Client: The target is alpha-latrotoxin associated low molecular weight protein 2, from Latrodectus geometricus.

Target sequence: EDTLDPAEYGCPSDVDMAELTEKNEVCLRCEDFHKEGVAFTLCKTNCFTTEYYKNCVKDLEEAGKETEE

Starting binder: LSARERLRLRLRREHSGMIAGLKRQVRAKRAQVLPGSKKSKRLTKALSWLDAMAQNVREIAASDMSSKTARRELEELIDAARRLVRKTFHKVDH

Consultant: Structures and outcomes alike are computed predictions, with nothing measured in a lab.

Client: What happens to binding if we go with M53->F and T69->M in the binder?

Consultant: M53, on helix 2, rests against target V38 and L42; T69, on helix 3, grazes target G10. Predicted binding improves, and this candidate becomes the parent sequence. F53 keeps the same partners, while M69 lies against target A7 and G10. Both may bury more surface, though neither can be credited separately.

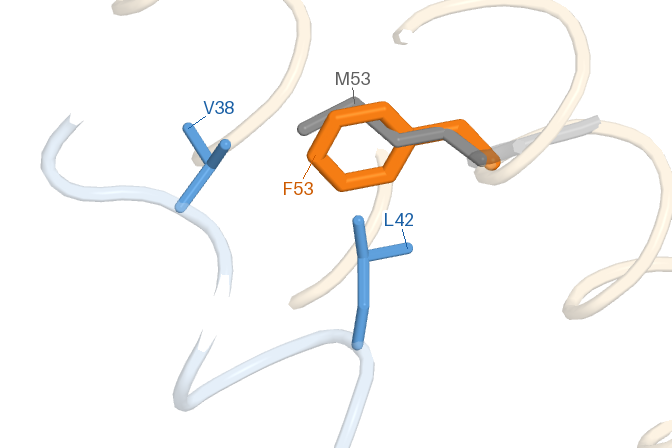
M53->F beside target V38 and L42, with the old side chain gray, the new one orange and target residues blue. Here and below, any dashes link polar atoms that lie close in one sampled model; the text counts only contacts that most of the models share.

Client: Does W49->N with M65->L help or hurt?

Consultant: W49, on helix 2, covers target H34, E36, V38, A39, L42 and Y52; loop residue M65 meets target N46. Neither, in the predictions, so the parent sequence stays. N49 hydrogen-bonds to E36 and touches V38, and L65 keeps N46. Tryptophan's broad coverage seems dispensable.

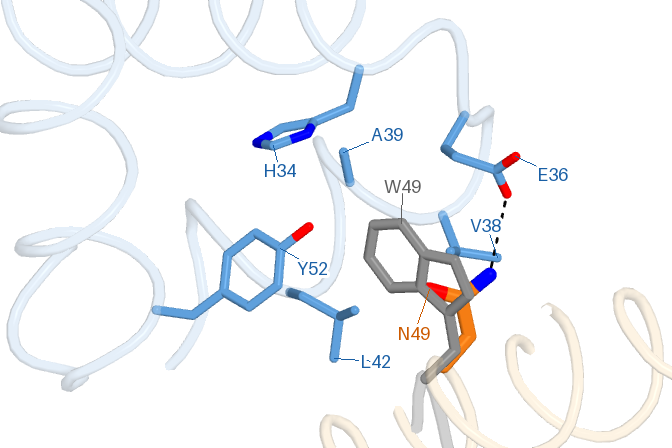
W49->N with target H34, E36, V38, A39, L42 and Y52.

Client: Suppose E59->K were introduced. What would happen to binding?

Consultant: E59, on helix 2, sits against target T50. Binding would probably weaken sharply. No reliable bound arrangement emerges. Lysine might seem suited to the target's nearby E51, so simple charge pairing doesn't explain this.

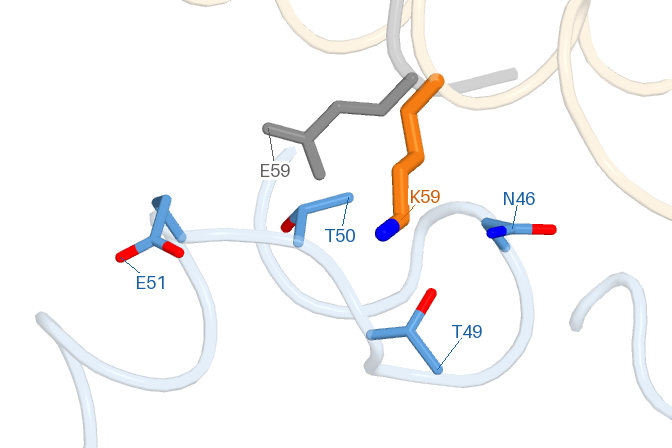
E59->K with target N46, T49, T50 and E51.

Client: What if we go with N56->S and S63->V?

Consultant: N56, on helix 2, hydrogen-bonds to target T45 and the L42 backbone; loop residue S63 brushes target N46. Predicted binding gets weaker. S56 loses both bonds, plausibly because serine is too short. V63 has no lasting contact, and binder M65 leaves N46.

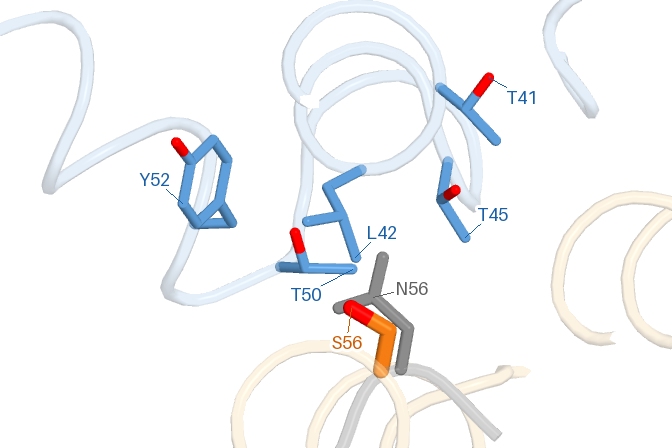
N56->S with target T41, L42, T45, T50 and Y52.

Client: Does W49->K help or hurt?

Consultant: W49 spans the target patch around E36, V38 and L42. It hurts badly, by prediction, and the binder cannot be placed with confidence. Despite the acidic E36, this partly hydrophobic patch may tolerate a charged side chain poorly.

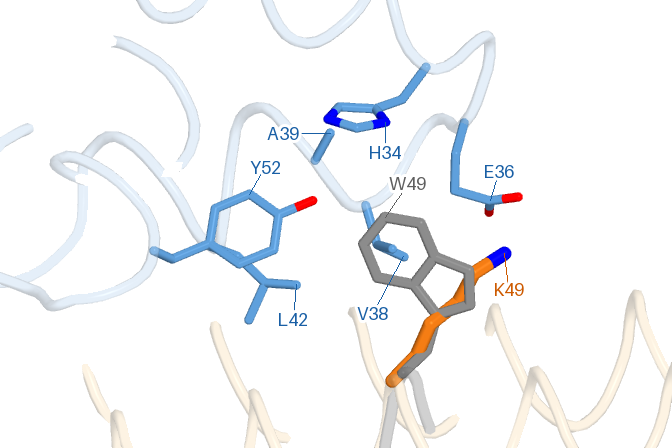
W49->K with target H34, E36, V38, A39, L42 and Y52.

Client: Suppose the binder carried E59->D and M69->Y. What would happen?

Consultant: E59 touches target T50, and M69 target A7 and G10. Binding would probably weaken. D59 still reaches T50, but Y69 finds no stable partner, and binder E73 loses its hydrogen bond to the target's N46 backbone. A rigid ring may fit worse than flexible methionine, though the shorter acid could also matter.

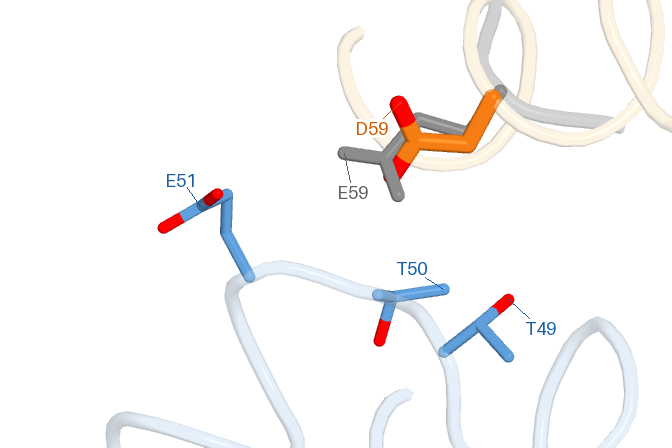
E59->D with target T49, T50 and E51.

Client: What happens with L77->G and L84->I?

Consultant: Both are on helix 3: L77 skims target T41, L42 and T45, and L84 leans on target V38. Modelled binding gets much weaker, with no dependable placement. Glycine may destabilize the helix, but isoleucine's share is unresolved.

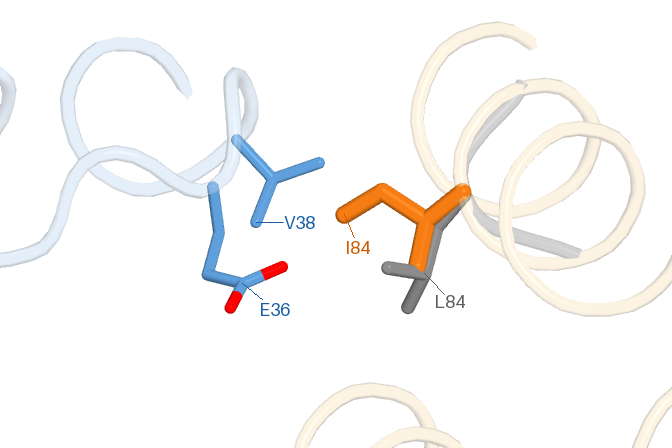
L84->I, overlaid on the parent sequence's pose, with target E36 and V38.

Client: Does E59->S with E76->S help or hurt?

Consultant: E59 meets target T50, while E76, on helix 3, forms a salt bridge with target K44. The pair is predicted to hurt greatly, leaving the complex uncertain. Serine cannot keep that bridge and may be too short for T50.

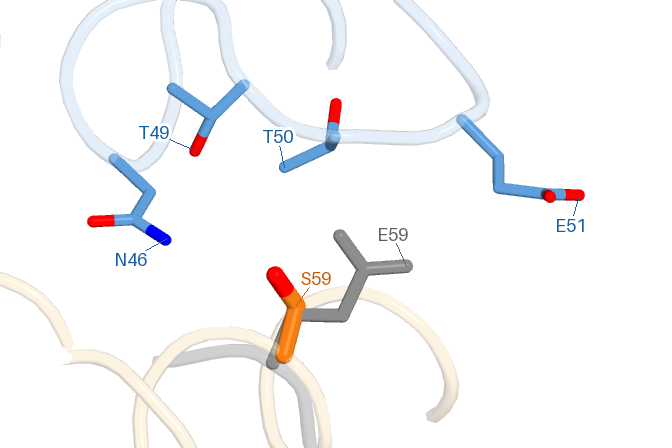
E59->S with target N46, T49, T50 and E51.

Client: Suppose W49->L were introduced. How would binding respond?

Consultant: W49 lies across target H34, E36, V38, A39, L42 and Y52. Binding would likely improve greatly, and this candidate becomes the parent sequence. L49 touches only E36 and V38. A compact hydrophobic side chain may let the helix seat better, so more contacts need not mean a better fit.

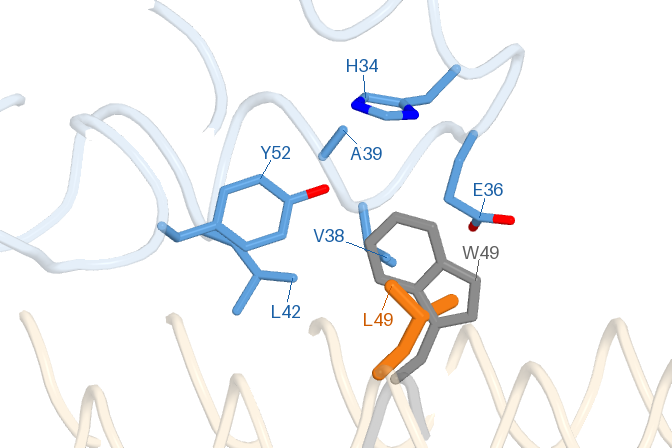
W49->L with target H34, E36, V38, A39, L42 and Y52.

Client: What happens if we choose E73->R and L77->R?

Consultant: On helix 3, E73 touches target G10 and hydrogen-bonds to the target's N46 backbone; L77 grazes target T41 and T45. Predicted binding falls steeply, with no trustworthy arrangement. Arginine cannot replace glutamate as a hydrogen-bond acceptor, and two added positive charges may repel target K44.

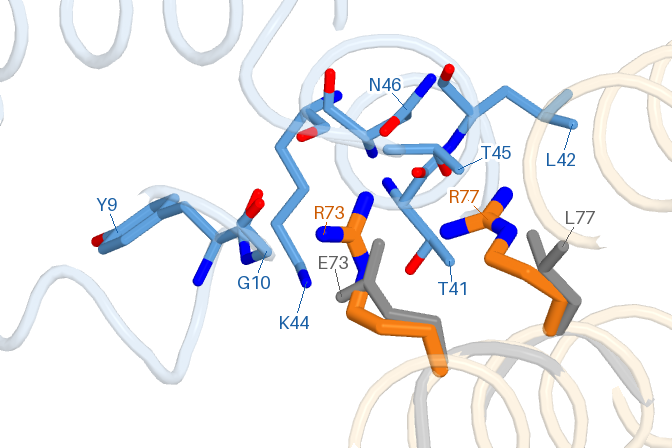
E73->R and L77->R, overlaid on the parent sequence's pose, with target residues including G10, K44, T45 and N46.

Client: Does E59->Q with R72->Y help or hurt?

Consultant: E59 rests on target T50, and R72, on helix 3, on target E8. It hurts considerably in the predictions. Q59 keeps T50, Y72 only brushes target A7 and E8, and binder A52 loses target Y52. The charge at 59 may matter, but these contacts hardly explain so large a drop.

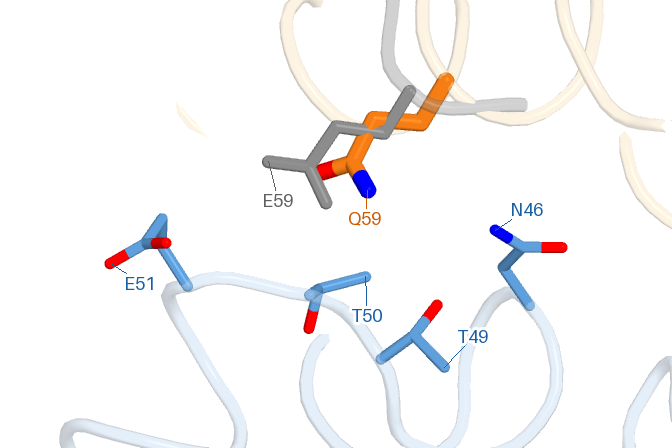
E59->Q with target N46, T49, T50 and E51.

Client: Suppose we introduced K45->L and A52->E. What would follow?

Consultant: On binder helix 2, K45 skims target H34 and E36, and A52 nestles against target L42 and Y52. Binding would probably weaken. L45 just reaches E36, and E52 keeps alanine's partners, perhaps paying to bury a charge against hydrophobic surface.

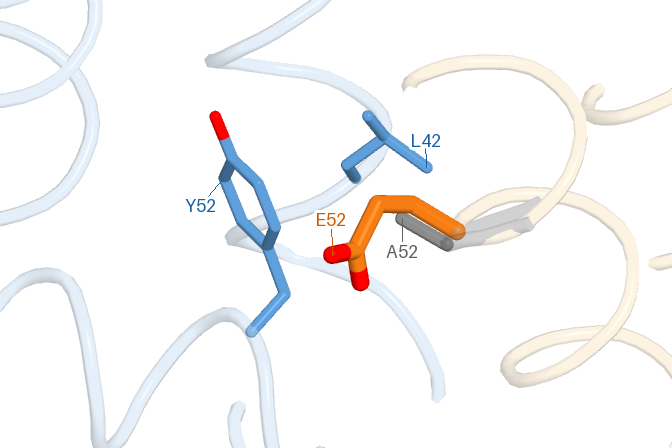
Binder A52->E with target L42 and Y52.

Client: What happens to binding with I60->V and R72->G?

Consultant: I60, on helix 2, presses on target T45, and R72 on target E8. It is predicted to improve, so both mutations join the parent sequence. V60 only grazes target T45 and N46, and G72 has no persistent contact. The contacts don't explain the gain; less bulk might let neighbours settle closer.

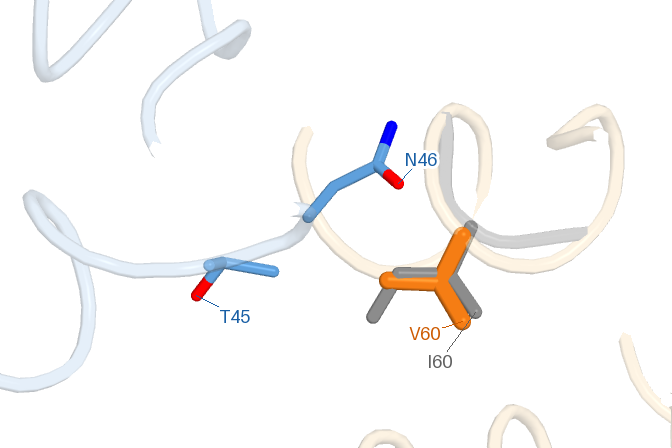
I60->V with target T45 and N46.

Client: Does L77->V help or hurt?

Consultant: L77 now sits against target T45. The mutation is expected to hurt. V77 scarcely reaches T45, and binder L49 loses target V38. Leucine's reach seems useful, and valine also suits helices less well.

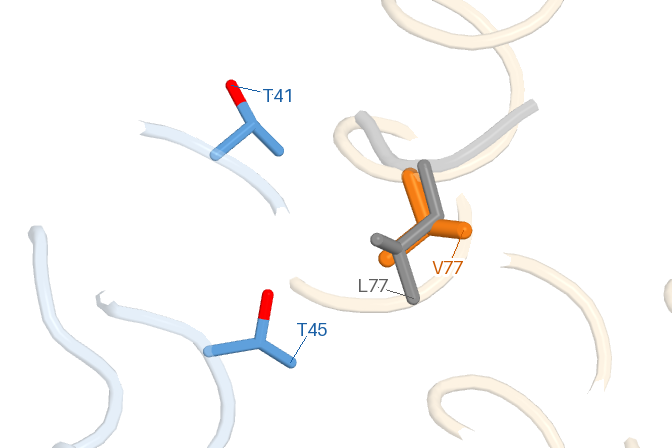
L77->V with target T41 and T45.

Client: Suppose F53->L and S63->L were introduced. What would happen?

Consultant: F53 lies against target V38 and L42; S63 brushes target N46. Binding would probably weaken a great deal. L53 keeps both partners, L63 settles on N46, and binder M69 gains target C11. However, binder M65 loses N46, L77 loses target T45, and E73 loses its bond to the target's G10 backbone. Either mutation may shift how the binder sits.

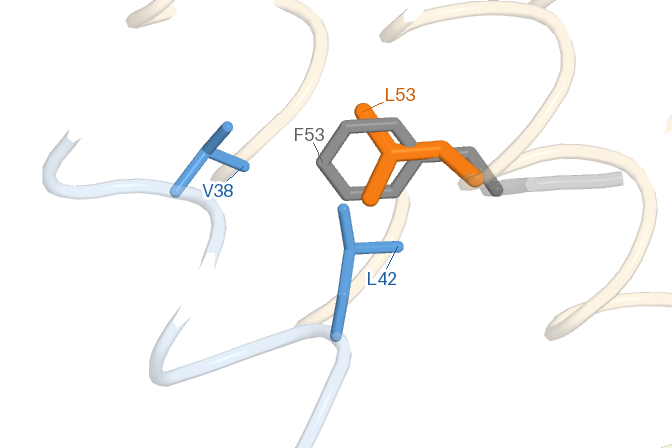
F53->L with target V38 and L42.

Client: What happens if we go with H15->Y and A54->G?

Consultant: Neither H15, on helix 1, nor A54, on helix 2, consistently touches the target. Predicted binding is roughly unchanged, so the parent sequence stays. The replacements make no lasting contact either, which probably explains it.

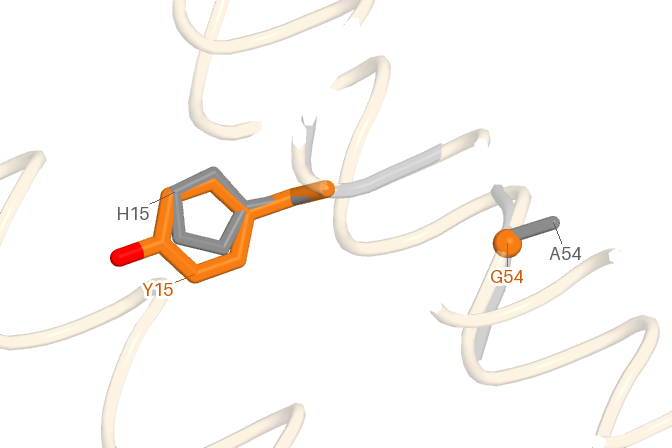
H15->Y and A54->G, with no target residue close enough to draw.

Client: Which candidate is best overall?

Consultant: The one carrying W49->L, M53->F, I60->V, T69->M and R72->G. Its modelled interface is confident, and it is predicted to bind far better than the start.

Its sequence: LSARERLRLRLRREHSGMIAGLKRQVRAKRAQVLPGSKKSKRLTKALSLLDAFAQNVREVAASDMSSKMARGELEELIDAARRLVRKTFHKVDH

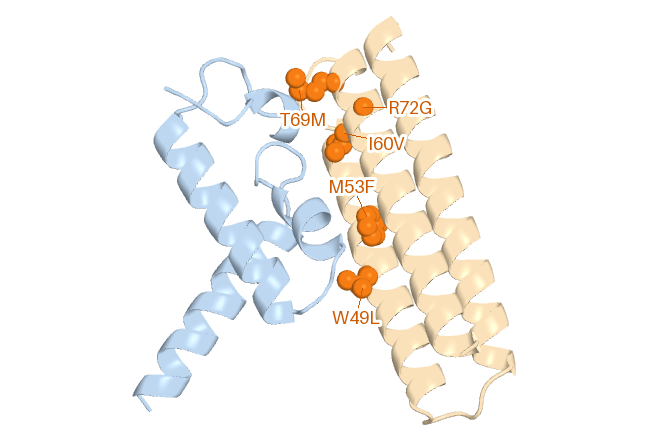
The final complex, target pale blue and binder pale orange, with side chains that differ from the start as orange spheres.

Client: What does this target want from a binder?

Consultant: The predictions favor a hydrophobic face on helix 2 against target V38, L42 and Y52: leucine at 49, small alanine at 52 and phenylalanine at 53. Further along, they favor N56 hydrogen-bonding to target T45 and the L42 backbone, and E59 against target T50. On helix 3, they favor flexible M69 against target A7 and G10, E73 bonding to the target backbone at G10 and N46, E76 pairing with target K44, and L77 reaching target T45.

They disfavor lysine at binder 49 or 59 and valine at 77, and prefer leucine to tryptophan at 49, all on single mutations. Less certainly, because the mutations come in pairs, they argue against charge at 52, a shorter side chain at 56, larger hydrophobic residues at 63, tyrosine at 69, glycine or arginine at 77, and giving up the acids at 73 and 76.